Student: What is the target, and where does the binder sit on it?

Tutor: It is a transcriptional regulator from Burkholderia, possibly a single domain of it. A nanobody is modelled against a surface of helices and loops, where valines, prolines and aromatic rings lie among charged side chains. Every structure and outcome here is a prediction about the interface, with no experiment behind it.

Student: These are the sequences, each numbered consecutively from its first residue, with no antibody numbering scheme.

Target: MDLRTYLDAERGRLVKLASAISAHASDISAWANKKRPVPVPFGWPIERATSGSVTRIDLFPHDVIRDVWPELAQQKEIA

Starting binder: QVQLQESGGGLVQAGGSLRLSCAVSGSISNIRYVGWYRQAPGKQREFVASITSRGRTDYRDSVKGRFTISRDNAKNTVYLQMNSLKPEDTAVYYCNAFQALYGGSGVSYEYWGQGTQVTVSS

A model of the two together, with the target as the first chain:
């Protein structure tokens, strides 16, 4: 699910996520509202802290995924 | 195993400059990004800047235009050039790296350096 949807699903998620990933709540709100892009280093920590509810694919454009995590951009195994 | 060693911290007057270095050594294949974080006493650790293996940079808004992250691939070293320093930049600065060997849901590692103190006096 996208980050805004995740945060809106339950009260207190913003504060808990901020603590878990060591980010300011205002930065997370700006990312969720698409005011600024999520910095690449927060991708895995957000995915981990949300137990996979918000994935790196949810957080980043396809070109960022292909450049940083090419394994996530490819679904087919190369035999 | 990846080792990160920070250097370049110190005491500087407000308005001054410092360059931090993060030397990256060991089994460095598939490092996806290197970044800088900082933590002041009694405060939460915060993101400062990062650079990916392909050269994409990200900055915290409060340092954008003052700090520049760069990489020297020949030396496997990442730099943080800090200009126009302010007392609020006083913190321990940590280098961080992310390594993904077998995909996003597979084996991945996060590494932290020991930190280097930056103190900006007024």
């Amino acid at each position: 699910m996208d980050l805004r949807t995740y945060l809106d699903a339950e009260r207190g998620r913003l504060v808990k996520l901020a603590s878990a990933i060591s980010a300011h709540a205002s930065d997370i709100s700006a990312w969720a509202n698409k005011k600024r892009p999520v910095p690449v280093p927060f991708g895995w920590p957000i995915e981990r802290a949300t137990s996979g509810s918000v994935t790196r694919i949810d957080l980043f454009p396809h070109d960022v995924i292909r450049d940083v995590w090419p394994e996530l951009a490819q679904q087919k195994e190369i035999a | 195993q990846v080792q990160l060693q920070e250097s370049g911290g110190g005491l500087v007057q407000a308005g001054g400059s410092l360059r931090l270095s993060c030397a990256v050594s060991g089994s460095i294949s598939n490092i996806r990004y290197v970044g800088w974080y900082r933590q002041a006493p009694g405060k939460q650790r915060e993101f400062v800047a990062s650079i990916t293996s392909r050269g994409r940079t990200d900055y915290r808004d409060s340092v954008k235009g003052r700090f520049t992250i760069s990489r020297d691939n020949a030396k496997n070293t990442v730099y943080l050039q800090m200009n126009s320093l302010k007392p609020e930049d006083t913190a321990v600065y940590y280098c961080n790296a992310f390594q993904a060997l077998y995909g996003g849901s597979g084996v991945s590692y996060e590494y932290w350096g020991q930190g280097t103190q930056v103190t900006v006096s007024s």

How do they meet?

Tutor: The binder's Tyr33, Phe47, Ser50, Thr52 and Asp58 cover the target's stretch from Pro39 to Phe42. Nearby, binder Arg32 and Arg54 form salt bridges with target Glu71 and Asp67, respectively. Each round changes the best binder so far, called the parent, and is judged against it. Changes carry forward only when the variant becomes the new parent.

Student: What happens with Thr52→Val + Phe98→Leu?

Tutor: The modelled interaction gets weaker. In the parent, Thr52 in CDR2 rests on target Val40, and Phe98 in CDR3 on target Trp44. The variant has no reliable placement, so its contacts are unknown. Losing the hydroxyl, the aromatic ring or both could be responsible.

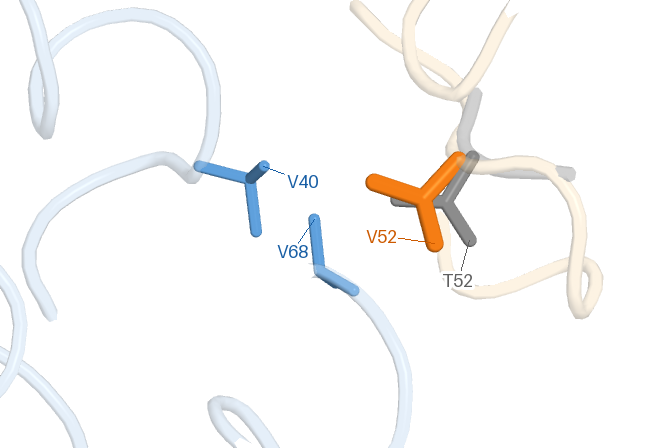
Thr52→Val overlaid on the parent's pose, with the old side chain gray, the new one orange, and target Val40 and Val68 blue. These views use one predicted model apiece and draw its polar contacts as dashes; the text follows the consensus of the predictions, so the two can differ.

Student: And Tyr33→Leu + Leu101→Pro?

Tutor: The modelled interaction gets stronger, and this becomes the parent. In CDR1, Leu33 still lies against target Val40 and Pro41, though tyrosine's hydrogen bond to the Pro41 backbone goes. In CDR3, Pro101 meets target Glu71, where leucine has no lasting contact. The binder also shifts: its Arg32 gives up bonds to target Val68 and Glu71 and joins its Thr52 and Ser53 in hydrogen bonding to target Asp67. Proline may stiffen the loop, but neither change can be credited alone.

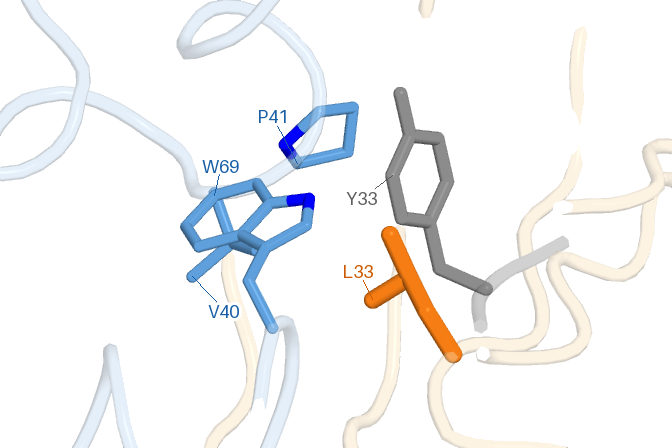
Tyr33→Leu beside target Val40, Pro41 and Trp69.

Student: How does Asp58→Arg + Phe98→Tyr fare?

Tutor: It makes the modelled interaction much weaker. The parent's Asp58, in CDR2, sits against target Pro39 and hydrogen bonds to the backbone of target Val40, while its Phe98 now lies on target Val68 and Trp69. The variant cannot be placed with confidence. Arginine is longer than aspartate and cannot replace it as a hydrogen bond acceptor, but this round does not separate the two changes.

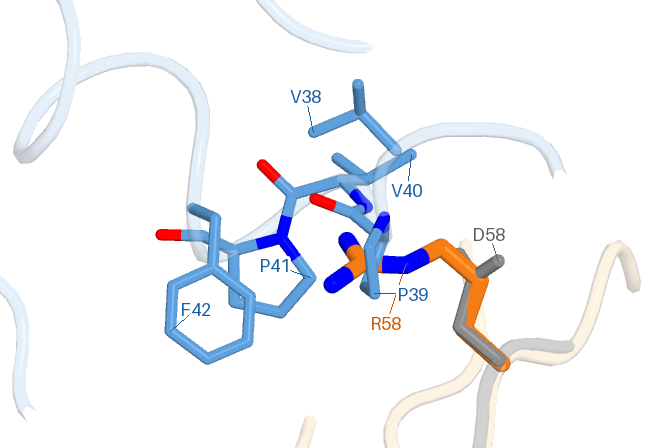
Asp58→Arg overlaid on the parent's pose, along target Val38 to Phe42.

Student: What about Arg32→Leu?

Tutor: The modelled interaction becomes far weaker. Arg32, in CDR1, hydrogen bonds to the backbone of target Asp67 and leans on target Val68. With leucine, no dependable pose emerges. Hydrophobic bulk apparently cannot replace arginine's reach and polar tip.

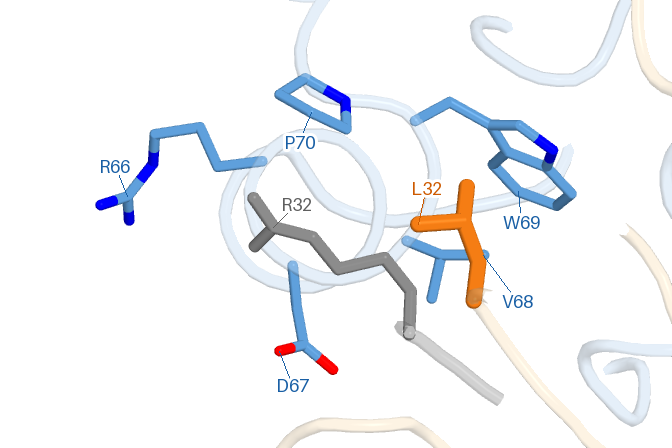
Arg32→Leu near target Arg66 to Pro70.

Student: What does Phe98→Glu do?

Tutor: It leaves the modelled interaction much weaker. The ring that covers target Val68 and Trp69 is gone, and the binder's position becomes uncertain. Pressing a negative charge against those nonpolar side chains is probably costly.

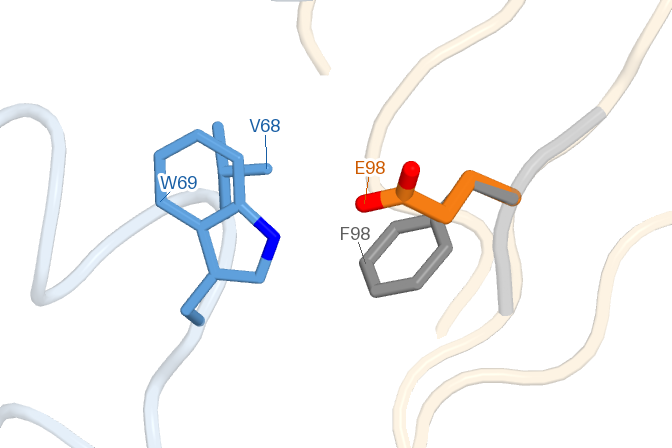
Phe98→Glu overlaid on the parent's pose, with target Val68 and Trp69.

Student: And Phe98→Tyr?

Tutor: The modelled interaction grows stronger, so Tyr98 joins the parent. Its ring stays on target Val68 and Trp69, and it adds a hydrogen bond to target Glu71. Binder Arg32 also reaches target Pro70, although binder residues 52 to 54 lose their hydrogen bonds to target Asp67. A ring with a polar tip seems to suit this nonpolar patch with an acid at its edge. The result also points to Asp58→Arg as the likely problem in the earlier pair.

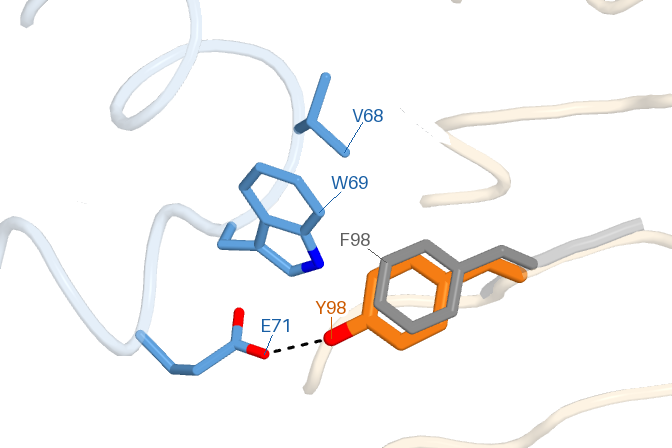
Phe98→Tyr with target Val68, Trp69 and Glu71.

Student: What comes of Ala100→Ile + Ser108→Gly?

Tutor: A much weaker modelled interaction. In CDR3, Ala100 rests on target Pro70, whereas Ile100 meets target Trp69, and Gly108 drops serine's faint contact with target Glu71. Polar contacts appear elsewhere, but binder Arg32 and Arg56 lose their hydrogen bonds to the target's backbone. Added bulk or a looser loop might disturb the fit.

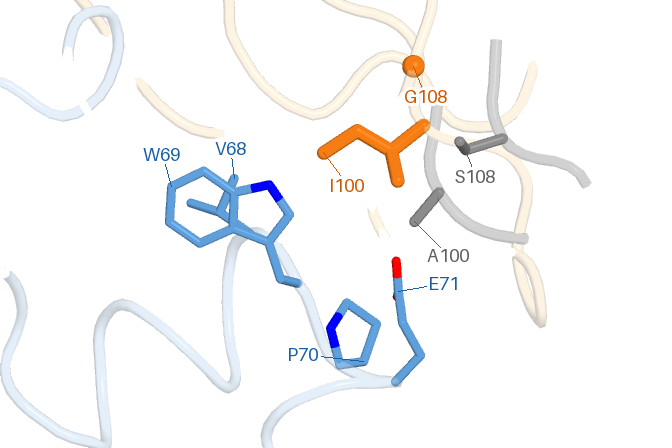
Ala100→Ile + Ser108→Gly near target Val68 to Glu71.

Student: How about Asn30→Tyr?

Tutor: The modelled interaction gets weaker. Neither side chain at this CDR1 position makes lasting contact with the target. Binder Pro101 loses touch with target Glu71, which suggests an indirect effect, but the contacts do not show how it arises.

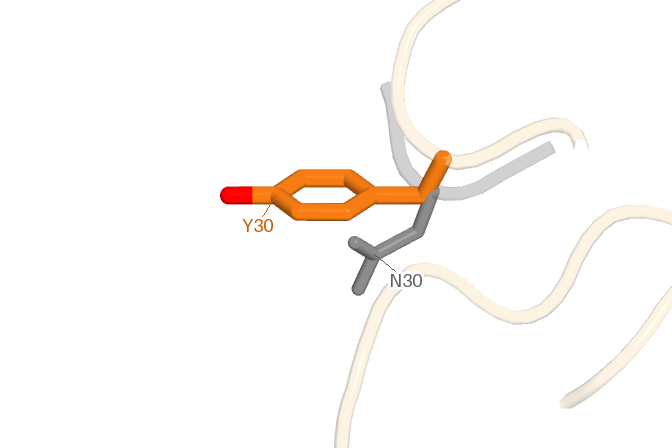
Asn30→Tyr, with no target residue close enough to draw.

Student: What follows from Arg56→His + Pro101→Leu?

Tutor: The modelled interaction is far weaker. The parent's Arg56, in CDR2, hydrogen bonds to the backbone of target Val38 and lies across target Val40 and Val64. Histidine only grazes the latter two and target Asp67. Restoring Leu101 removes proline's contact with target Glu71, and binder Arg32 and Tyr98 lose their hydrogen bonds too. Both changes may contribute.

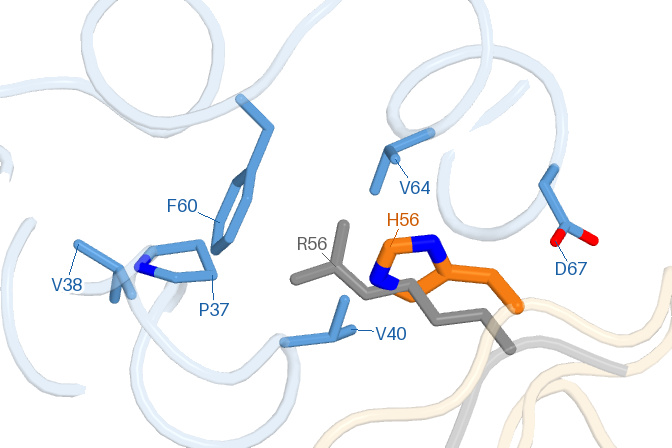
Arg56→His among target Val38, Val40, Val64 and Asp67.

Student: And Arg56→Gly?

Tutor: Here the modelled interaction gets weaker. Glycine keeps none of arginine's contacts with the target's valines, and binder Thr52 and Ser53 regaining hydrogen bonds to target Asp67 does not make up for it. The long side chain appears useful. The drop is smaller than in the previous round, hinting that Pro101→Leu adds harm there, though histidine and glycine need not behave alike.

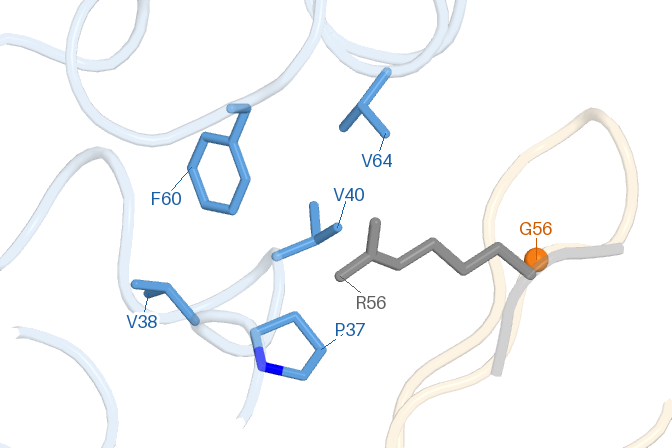
Arg56→Gly among target Val38, Val40 and Val64.

Student: What happens with Thr57→Ile + Glu110→Asn?

Tutor: The modelled interaction comes out stronger, and both changes enter the parent. Neither position 57 in CDR2 nor 110 in CDR3 steadily touches the target, before or after. Yet binder Thr52, Ser53 and the backbone of Arg54 recover their hydrogen bonds to target Asp67. Isoleucine might settle CDR2, or removing a negative charge might help near an acidic patch, but the contacts leave the cause open.

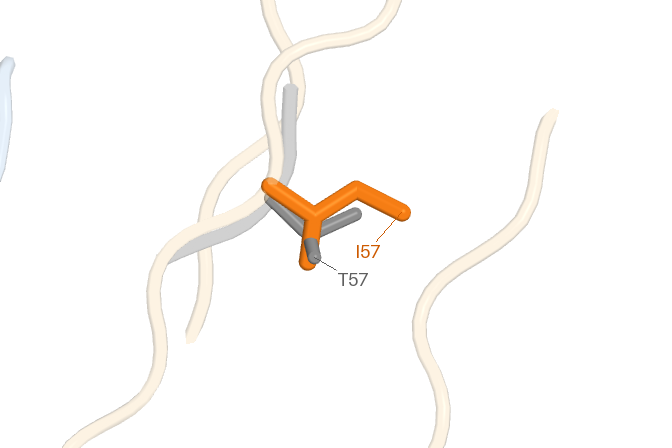
Thr57→Ile, with no target residue close enough to draw.

Student: How does Arg32→Ile + Ala100→Arg turn out?

Tutor: The modelled interaction gets much weaker. The parent's Arg32 bonds to the backbone of target Asp67 and rests on target Val68 and Pro70, while its Ala100 just brushes target Val68, Pro70 and Glu71. The variant has no trustworthy pose. Isoleucine plausibly shares leucine's shortcomings at position 32, and arginine at 100 may add crowding.

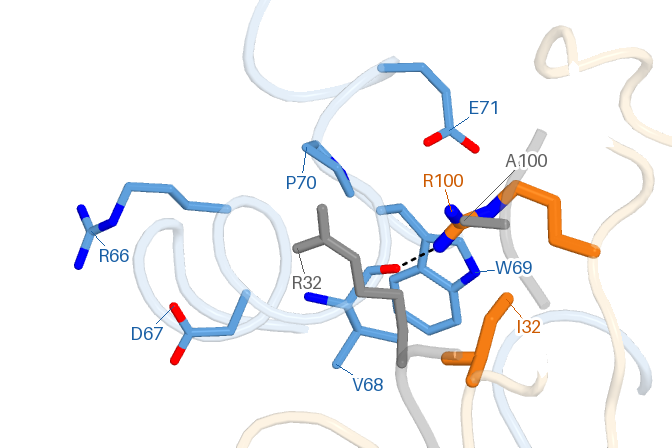
Arg32→Ile + Ala100→Arg near target Arg66 to Glu71.

Student: What about Ser50→Asp + Ser53→Asp?

Tutor: Together they make the modelled interaction far weaker. In the parent's CDR2, Ser50 sits against target Pro41 and Ser53 hydrogen bonds to target Asp67. The new contacts cannot be read reliably, but one aspartate would face a nonpolar ring and the other a like charge. Either could be unfavorable.

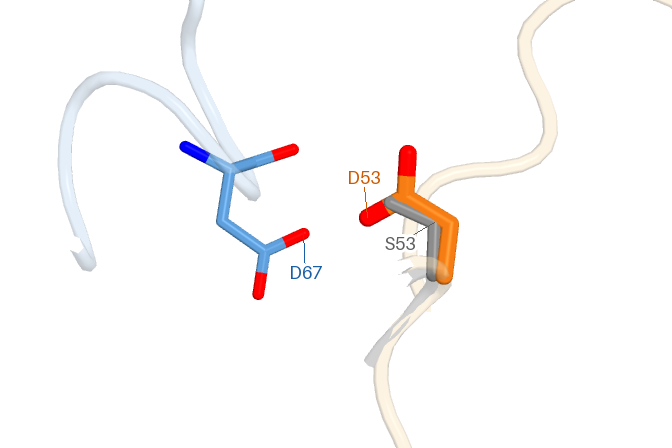
Ser53→Asp overlaid on the parent's pose, beside target Asp67.

Student: And Pro101→Met?

Tutor: The modelled interaction becomes much weaker. Proline rests against target Glu71, which methionine hardly reaches, although binder Tyr102 gains contact with target Pro70. That is a small contact difference for so large a drop, so proline's restraint on the CDR3 backbone may be what matters.

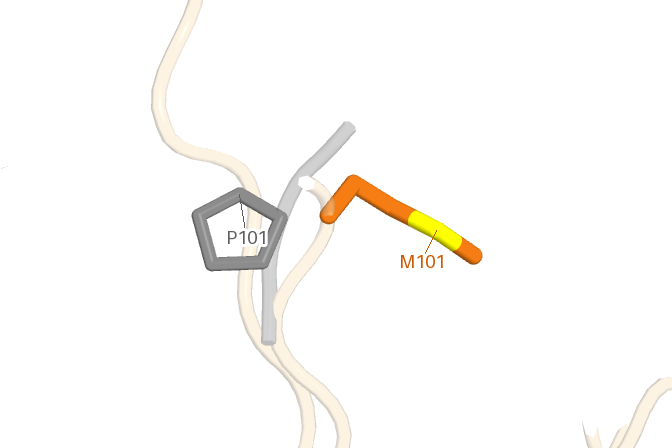
Pro101→Met with the parent overlaid on the new pose and no target residue close enough to draw.

Student: What does Ser53→His + Arg54→Tyr give?

Tutor: A weaker modelled interaction. His53 only skims target Asp67, losing serine's hydrogen bond. Tyr54 keeps arginine's packing and backbone hydrogen bond with that aspartate, and removes a positive charge close to target Arg66. Any relief from repulsion seems outweighed, perhaps by the loss at position 53.

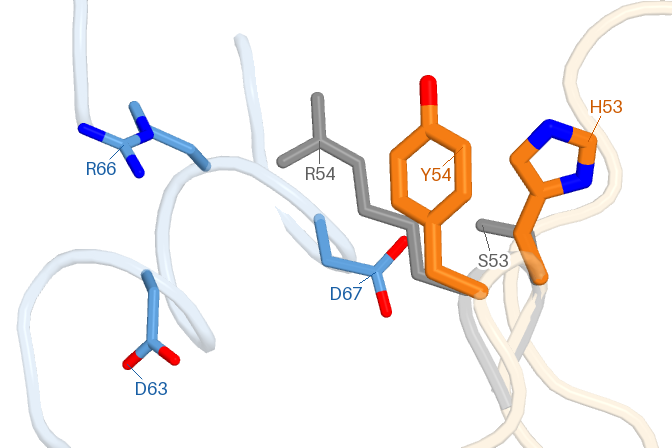
Ser53→His + Arg54→Tyr with target Asp63, Arg66 and Asp67.

Student: How about Ser53→Asp + Tyr98→Trp?

Tutor: The modelled interaction is much weaker. The parent's Ser53 bonds to target Asp67 and its Tyr98 covers target Val68 and Trp69, but the variant finds no convincing placement. Aspartate may repel target Asp67, and tryptophan may be too large for a spot that takes a single ring.

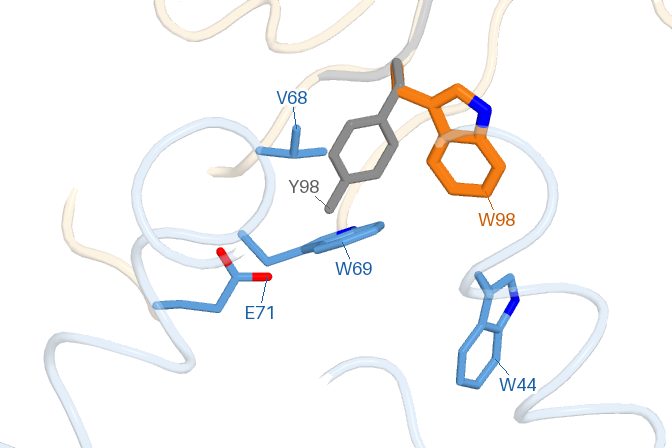
Tyr98→Trp overlaid on the parent's pose, with target Trp44, Val68, Trp69 and Glu71.

Student: And Ser50→Asp + Arg54→Trp?

Tutor: This pair also leaves the modelled interaction far weaker. The binder's position is too uncertain to say what replaces its Ser50 contact with target Pro41 or its Arg54 contacts with target Asp67. Asp50 features in two large drops, which makes it suspect, but it never appears alone, and tryptophan's bulk could also interfere.

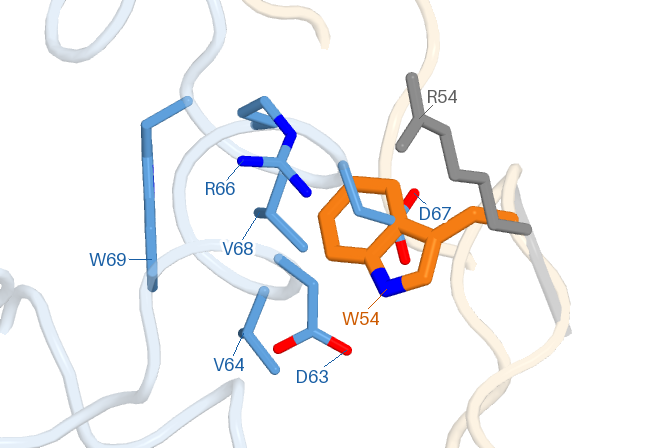
Arg54→Trp overlaid on the parent's pose, near target Val64, Arg66 and Asp67.

Student: What happens with Ser53→Leu + Ala100→Tyr?

Tutor: The modelled interaction gets much weaker. Leu53 cannot make serine's hydrogen bond and only grazes target Asp67. Tyr100 trades alanine's light contacts for packing against target Trp69. Binder Pro101 leaves target Glu71, which bonds to the backbone of binder Gly103 instead. As with isoleucine, a larger residue at 100 may push CDR3 out of place.

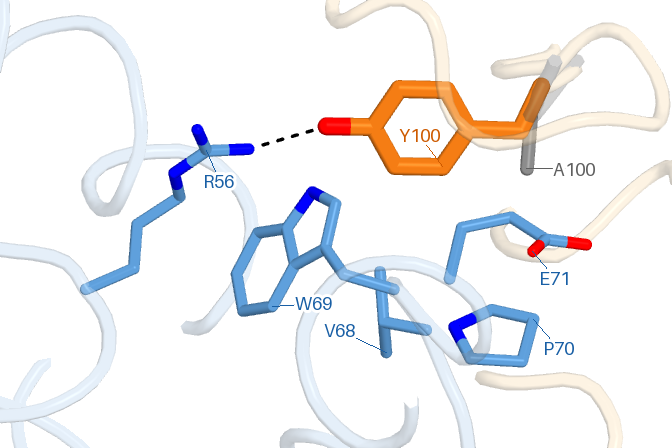
Ala100→Tyr near target Val68, Trp69, Pro70 and Glu71.

Student: How does Thr52→Tyr + Ala100→Thr fare?

Tutor: It gives a far weaker modelled interaction. The parent's Thr52 fits against target Val40 and Val68 while hydrogen bonding to target Asp67, and its Ala100 makes only glancing contacts. No reliable pose remains. Both replacements are larger, so crowding at either position is plausible.

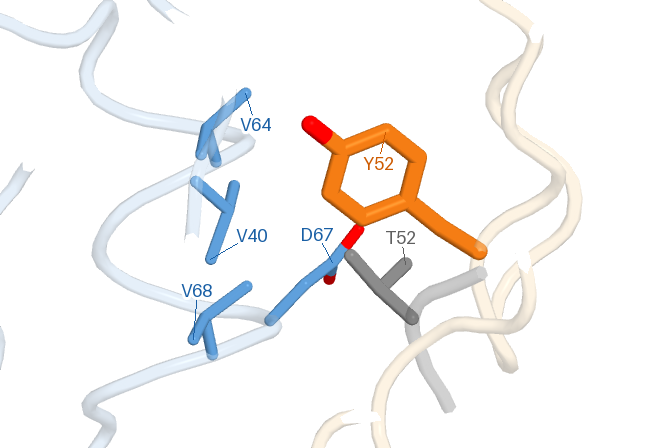
Thr52→Tyr among target Val40, Val64, Asp67 and Val68.

Student: Which design is best overall?

Tutor: The one carrying Tyr33→Leu + Thr57→Ile + Phe98→Tyr + Leu101→Pro + Glu110→Asn. Its modelled interaction is much stronger than the starting binder's, though the interface is predicted with only moderate confidence.

Final binder: QVQLQESGGGLVQAGGSLRLSCAVSGSISNIRLVGWYRQAPGKQREFVASITSRGRIDYRDSVKGRFTISRDNAKNTVYLQMNSLKPEDTAVYYCNAYQAPYGGSGVSYNYWGQGTQVTVSS

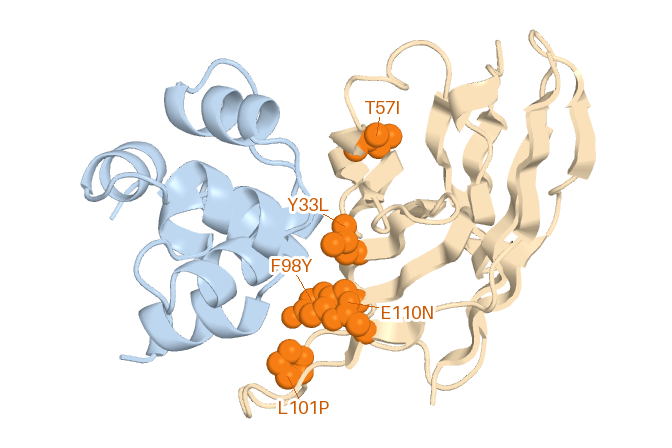
The final complex, with the target pale blue, the binder pale orange and the side chains that differ from the start as orange spheres.

Student: So what does this target want from a binder?

Tutor: The predictions favor covering two neighboring patches. On target Val38 to Phe42, the binder uses nonpolar Leu33 and Phe47 and a small Ser50, with Asp58 and a long Arg56 hydrogen bonding to the target's backbone.

On target Asp67 to Glu71, they favor binder Arg32 reaching the backbone, with small hydroxyl side chains at 52 and 53 beside the aspartate. Position 98 suits a single aromatic ring against target Val68 and Trp69. Tyrosine does best there, although its hydrogen bond to target Glu71 does not persist in the final model. Proline is favored at 101, perhaps for loop shape, and Ile57 and Asn110 help as a pair without steady contact.

The predictions argue most directly against leucine at binder position 32, glutamate at 98 and methionine at 101, and less sharply against glycine at 56 and tyrosine at 30. Acids at 50 or 53, arginine at 58 and extra bulk at 52, 53 or 100 also look unfavorable, though that evidence comes from paired changes.